Client: The target is phosphopantetheine adenylyltransferase from Bdellovibrio bacteriovorus: MSKIAVYPGSFDPITMGHVDIINRISPLYDEVIVLVAQSSQKQSMFSVEERKTLIEKALSHLKNVKVDIFGGLTVEYMKKAKAQVIVRGLRAVSDFEYEMTMANMNRKLAPDFETLLVFASPEFYYISSRGVKEVAINGGALKGLVPDVVVEAMENKIRK

The starting minibinder is: MSDEIRELLESIEAYLDDGDGSGPVKIADGESRFLSLREISEILNNIDVDELSPEELAMYKRVLRKLWEMMNQ

A model of the two together, with the target as the first chain:
């Protein structure tokens, strides 16, 4: 039976923090699915199709990673894909309590799924999609915060 | 973007603060909407914390703790 992990998120945009985690989990699974949330609850910088394209380009060095778009609940996607693991990043000690709570809650409600918590590498601890958008809006340098293809895409979105 | 997430979290917190952990609140049938603890959990799972402000993250953590406490009654 294939071991499939799902890494859900908005990825608006994908950051080097996301790439770091995906690089580290890819060797552990037969397939990693980067699951782009299709949400109507917020305005996004990139459309879901733009996000998918950027993720595919950023992760082209990995052969067992695919990107999918899903508008429903992650647990419903897990059942459809026959995936066993939800991946989450852990950036700080203060995050552990709520991540442990979420993982325990999910096990209680869906015992067939497991949560993998992956510690962020120190150089990526403070990178988030929200933070990267703030840097871009204020004219800061994006190199090293996001994949190179995303730097160009974000600069094009911001250009007046 | 943050307004919709903030409103959602406030709505969930209000439901949990009413203290009825026995089942969903019926709110779609004549002024109520049916939300099970499983549905609330799945909603929280679909919130990308990477997009939250520090204030929204604090609210998210508070709501999650309340949900967990209710589930362990």
């Amino acid at each position: 039976m294939s071991k499939i992990a799902v890494y859900p998120g908005s990825f608006d945009p994908i950051t080097m923090g996301h790439v770091d985690i995906i690089n580290r989990i890819s060797p552990l699974y037969d397939e990693v699915i980067v699951l782009v949330a299709q949400s109507s609850q917020k305005q996004s910088m990139f459309s879901v199709e733009e996000r998918k394209t950027l993720i595919e380009k950023a992760l082209s060095h990995l052969k067992n990673v695919k990107v999918d778009i899903f508008g429903g609940l992650t647990v419903e996607y897990m059942k459809k894909a026959k995936a066993q693991v939800i991946v989450r990043g852990l950036r700080a000690v203060s995050d552990f309590e709520y991540e442990m709570t979420m993982a325990n809650m999910n096990r209680k409600l869906a015992p067939d799924f497991e949560t993998l918590l992956v510690f962020a590498s120190p150089e990526f601890y403070y990178i988030s999609s929200r933070g990267v958008k703030e840097v871009a809006i204020n004219g800061g340098a994006l190199k090293g915060l996001v994949p190179d293809v995303v730097v160009e895409a974000m600069e094009n979105k911001i250009r007046k | 973007m943050s307004d919709e997430i903030r409103e959602l979290l406030e709505s969930i917190e209000a439901y949990l603060d009413d203290g009825d952990g026995s089942g969903p609140v019926k709110i779609a049938d004549g002024e109520s909407r049916f939300l099970s603890l499983r549905e609330i959990s799945e909603i929280l799972n679909n919130i990308d914390v990477d997009e939250l402000s520090p204030e929204e993250l604090a609210m998210y953590k508070r709501v999650l703790r309340k949900l967990w406490e209710m589930m362990n009654q």

Consultant: All structures and binding outcomes here are computed predictions, not measurements.

Client: The first trial is N45->V + S53->D. Binder N45 touches target M102 and hydrogen-bonds to N106, while binder S53 grazes target R130. Is this favourable or unfavourable for binding?

Consultant: Favourable, by prediction, so it becomes the parent sequence, the base for further replacements. V45 rests against target M105, and D53 against target R130. Valine may suit the methionine-rich surface and aspartate the positive arginine, but neither is tested alone.

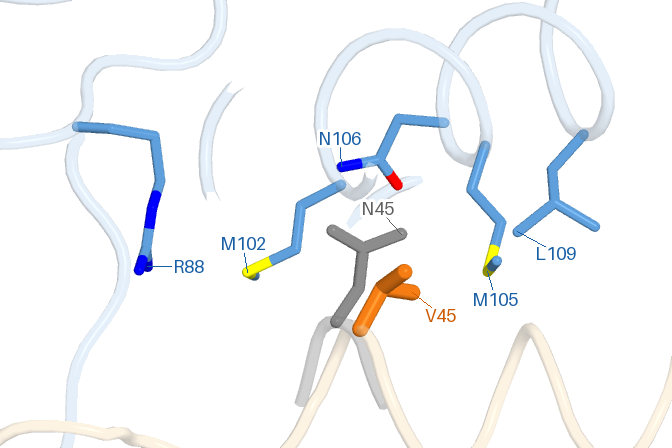
N45->V near target M102, M105 and N106, with the old side chain gray, the new one orange and target residues blue. The close-ups each come from a single predicted structure, whose polar contacts are dashed; the text counts only contacts that most of the models share.

Client: Would I5->Y + D53->Q + K61->M tighten or loosen the grip? I5 touches target K42, D53 meets target R130, and K61 contacts target S94 and Y98 and salt-bridges to D95.

Consultant: Loosen it greatly, the model says, so the parent sequence stays. No reliable pose emerges; removing two charges that complement the target may contribute.

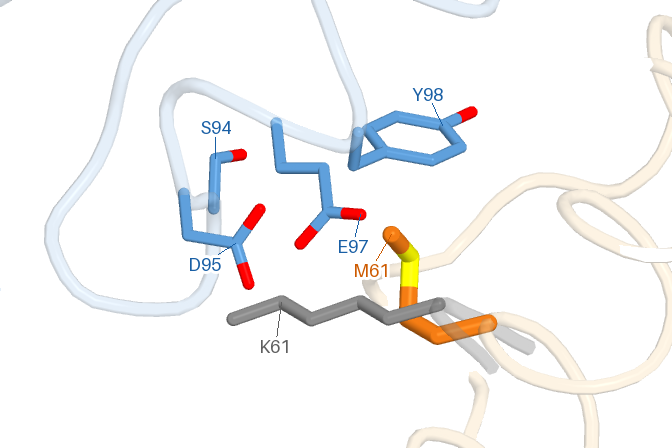
K61->M near target S94, D95 and Y98.

Client: N46 touches target L73 and hydrogen-bonds to G72 and T74. Does N46->L make the association less stable?

Consultant: Yes, predicted stability falls, and the binder's placement becomes uncertain. Leucine's side chain cannot make those hydrogen bonds, which probably explains it.

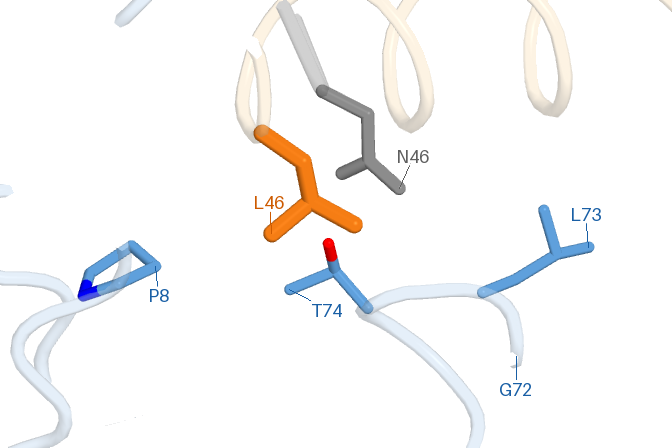
N46->L near target G72, L73 and T74.

Client: R38 lies against target L109 and hydrogen-bonds to its backbone. Is R38->E favourable or unfavourable?

Consultant: Neither; it looks neutral in the model and is not adopted. E38 still touches target L109, suggesting that neither the positive charge nor the hydrogen bond is essential.

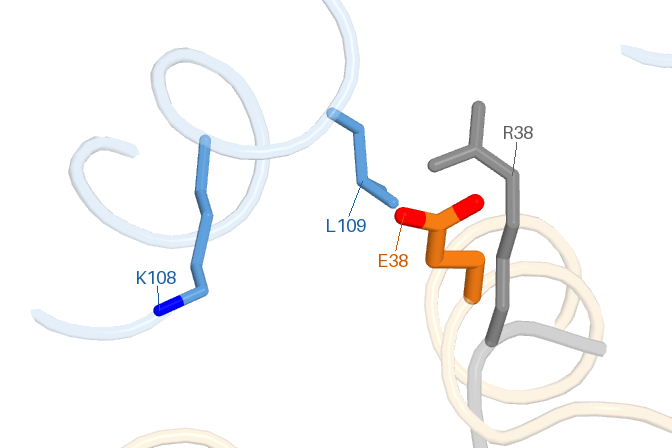
R38->E beside target K108 and L109.

Client: Would D3->Q + V49->Y + E56->N + K61->Q tighten or loosen the grip? D3 has no lasting contact, V49 touches target Y98, E56 grazes target K42, and K61 meets target S94, D95 and Y98.

Consultant: Loosen it, by prediction, leaving no dependable pose. Tyrosine might crowd the loop at 49, though any of the four could be responsible.

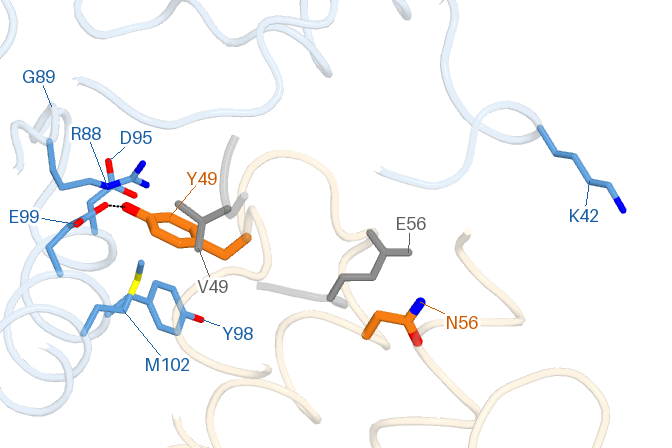
V49->Y + E56->N near target K42, Y98 and M102.

Client: Does I5->M + S22->T destabilise the association? I5, in the first helix, touches target K42; loop residue S22 has no steady partner.

Consultant: Yes, the computed association is less stable, with no clear binding arrangement. The contacts don't explain why.

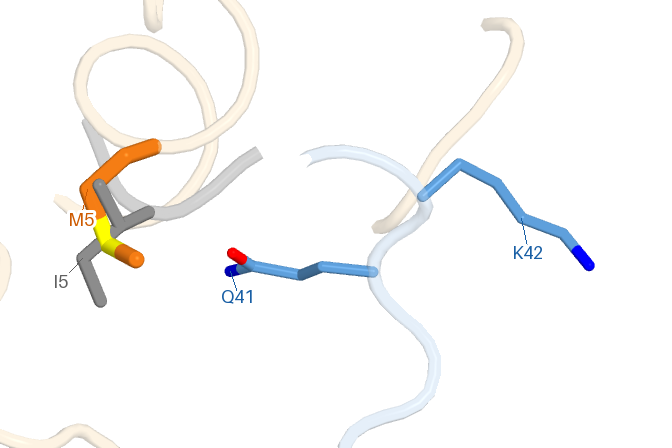
I5->M beside target Q41 and K42.

Client: Is D3->T + S41->A + D50->E favourable or unfavourable? D3 has no regular contact, S41 brushes target M105 and L109, and D50 salt-bridges to target R91.

Consultant: Favourable in the prediction, and this becomes the parent sequence. T3 stays unengaged, A41 nestles against target M105 and L109, and E50 hydrogen-bonds to target H18 instead of pairing with R91. Alanine's nonpolar character or glutamate's longer reach could account for the gain.

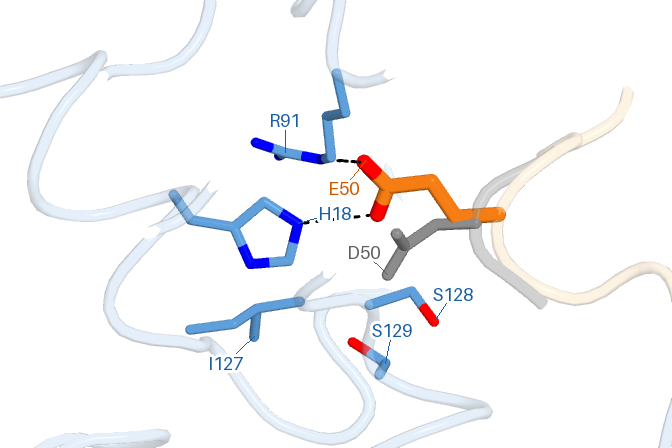
D50->E near target H18 and R91.

Client: Would E50->S + Y60->M tighten or loosen the grip? E50 bonds to target H18, and Y60 leans on target M102.

Consultant: It is expected to loosen sharply, and no convincing pose appears. Serine may be too short to reach target H18, and losing the ring at 60 may also matter.

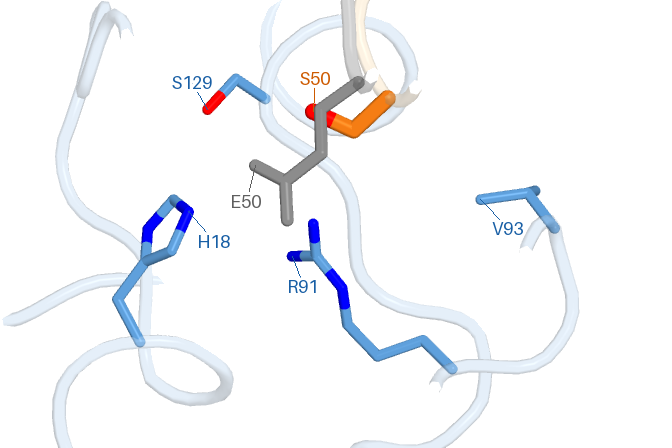
E50->S near target H18 and R91.

Client: Does E50->D + W68->Q make the association less stable? E50 has that same bond, while W68 covers target T101, N104 and M105.

Consultant: Yes, far less stable as modelled, with the pose unresolved. Earlier designs accommodate D50, so I suspect the loss of tryptophan's broad face, though this trial doesn't isolate it.

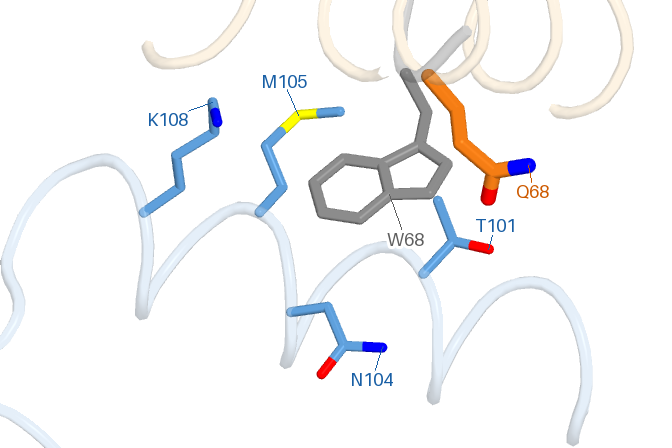
W68->Q laid onto the earlier design's pose, near target T101, N104 and M105.

Client: L67, in the third helix, rests on target M105. Is L67->A favourable or unfavourable?

Consultant: Favourable, the model says, giving a new parent sequence. A67 only skims target M105, but binder M71 now meets that methionine, and binder N72 hydrogen-bonds to target K108. A smaller side chain may let the helix end settle closer.

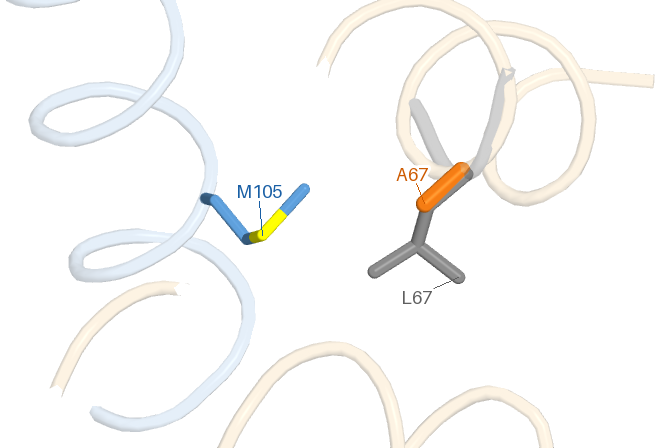
L67->A beside target M105.

Client: Would I5->Q + A41->L + E50->W + M71->Q tighten or loosen the grip? On the target, I5 touches Q41, A41 meets M105 and L109, E50 bonds to H18, and M71 contacts M105 and K108.

Consultant: Loosen it severely, by prediction, with no trustworthy placement. Extra bulk at 41 or 50, or polarity at 71, could be the cause.

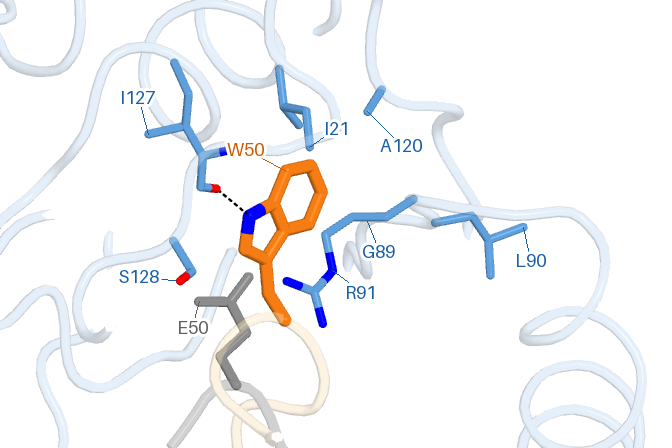
E50->W near target I21, R91 and I127.

Client: Does I5->N + E51->S + L52->N + Y60->F destabilise the association? I5 touches target Q41, L52 grazes target R130, and Y60 meets target M102. E51 touches target S10 and salt-bridges to K133, close to the like-charged D12.

Consultant: Yes, computed stability drops steeply, and the pose is uncertain. Losing the salt bridge or two hydrophobic side chains might explain it.

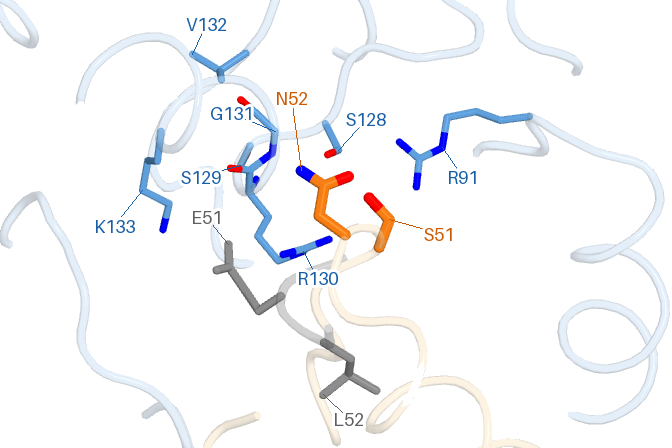
E51->S + L52->N laid onto the earlier design's pose, near target R130 and K133.

Client: Is R38->M + N46->A + M71->N favourable or unfavourable? R38 contacts target L109, N46 bonds to target G72 and T74, and M71 meets target M105 and K108.

Consultant: Strongly unfavourable in the model, which finds no firm pose. Removing N46's hydrogen bonds is again a plausible cause, though the other replacements may contribute.

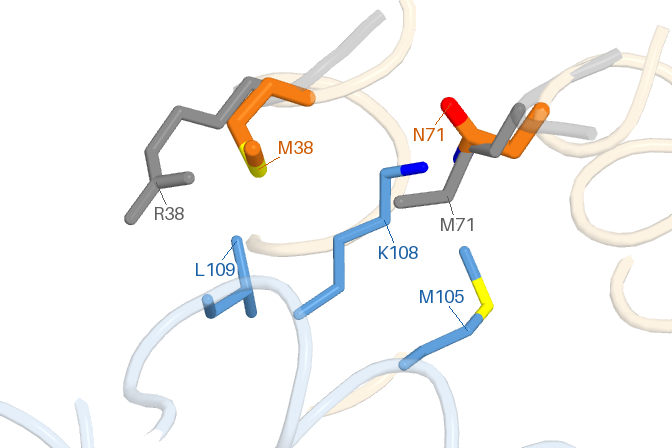
R38->M + M71->N near target M105, K108 and L109.

Client: S2 only brushes target Q41. Would S2->Q tighten or loosen the grip?

Consultant: Neither, likely; the prediction hardly moves, and the parent sequence stays. Q2 skims target K42, so this position seems peripheral.

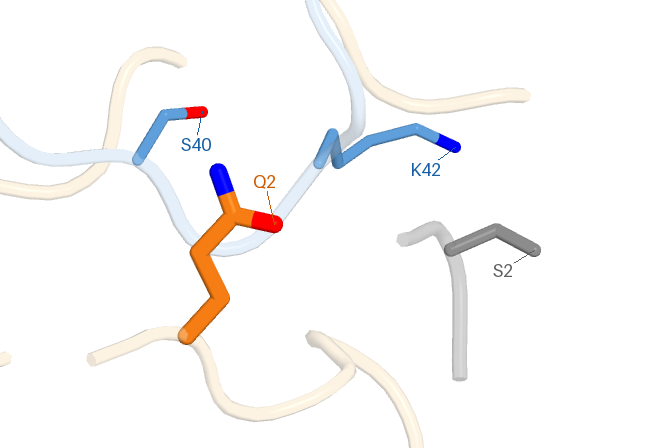
S2->Q near target S40 and K42, with the old binder laid onto the new pose.

Client: M71 sits against target M105 and K108, its backbone hydrogen-bonding to the latter. Does M71->R make the association less stable?

Consultant: Yes, it is predicted to weaken. R71 only grazes target K108 and L109, and binder L64 loses target M102. Arginine probably sacrifices hydrophobic contact while bringing positive charge near a lysine.

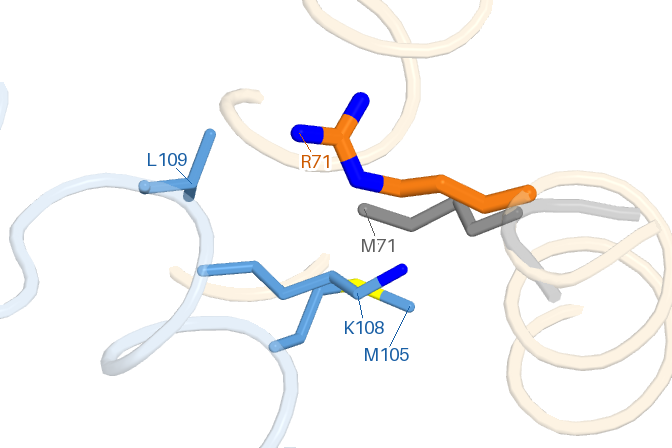
M71->R near target M105, K108 and L109.

Client: Is G19->P + R38->E + Y60->F + R65->Y favourable or unfavourable? G19 and R65 lack steady contacts, R38 meets target L109, and Y60 touches target M102.

Consultant: Favourable, as computed, and it becomes the parent sequence. Y65 lies against target E97, Y98 and T101, hydrogen-bonding to Y98's backbone. E38 and F60 keep the same neighbours, and P19 stays unengaged. The added aromatic contact is a likely contributor, but isn't tested alone.

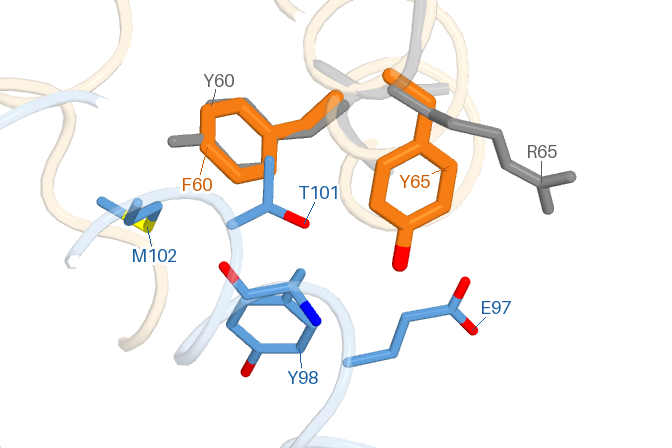
Y60->F + R65->Y near target E97, Y98, T101 and M102.

Client: Would E51->M + F60->W + K61->A tighten or loosen the grip? E51 touches target S10 and pairs with K133, F60 meets target M102, and K61 rests on target Y98.

Consultant: Loosen it, the model says. M51 keeps target S10 but loses the salt bridge. W60 adds contact with target Y98, while binder A61 and V49 lose theirs. Those losses may outweigh what the larger ring offers.

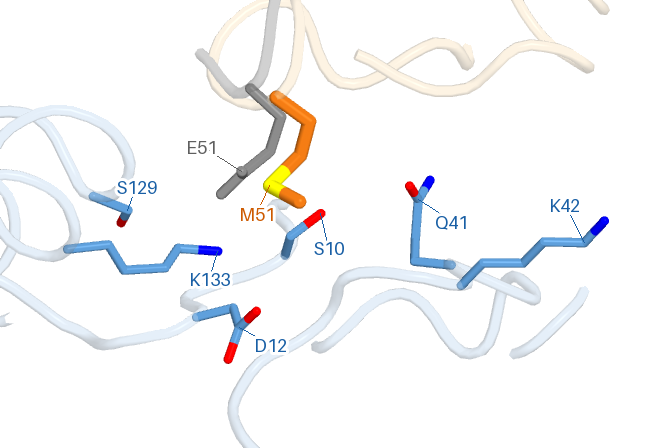
E51->M near target S10, D12 and K133.

Client: E42 touches target L73 and L109. Does E42->Q destabilise the association?

Consultant: No, predicted stability is about the same, and the parent sequence stays. Q42 touches both leucines, suggesting the charge matters little.

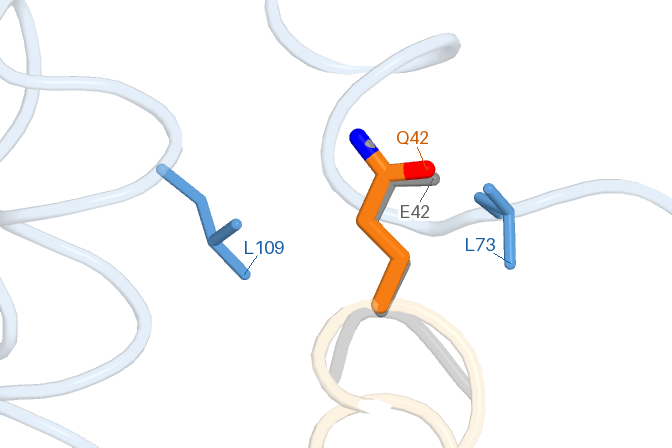
E42->Q beside target L73 and L109.

Client: Which design is best overall?

Consultant: The current parent sequence, predicted to bind far better than the start, with a confidently modelled interface. It carries D3->T + G19->P + R38->E + S41->A + N45->V + D50->E + S53->D + Y60->F + R65->Y + L67->A and reads: MSTEIRELLESIEAYLDDPDGSGPVKIADGESRFLSLEEIAEILVNIDVEELDPEELAMFKRVLYKAWEMMNQ

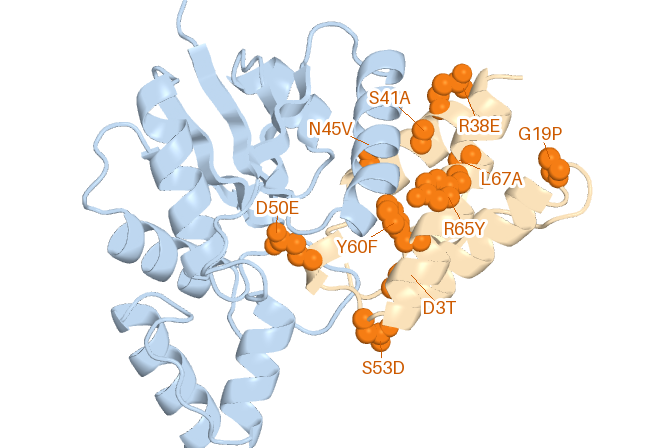
The final complex, with the target pale blue, the binder pale orange and side chains that differ from the start as orange spheres.

Client: What does this target want from a binder?

Consultant: The predictions favour a nonpolar face against the target helix bearing Y98, T101, M102 and M105. On the binder, that means small residues at 41 and 67, valine at 45 and 49, leucine at 64, aromatics at 60, 65 and 68, and methionine at 71. They also favour polar anchors: N46 for target G72 and T74, D48 for target S10, E50 for target H18, and E51 for target K133. Binder positions 2, 38 and 42 tolerate the polar alternatives tried.

They disfavour leucine at 46 and arginine at 71. Grouped replacements also warn, less certainly, against bulk at 41 or 49 and against giving up I5, E50, E51, K61 or W68. The case for D48 and L64 rests on modelled contacts alone.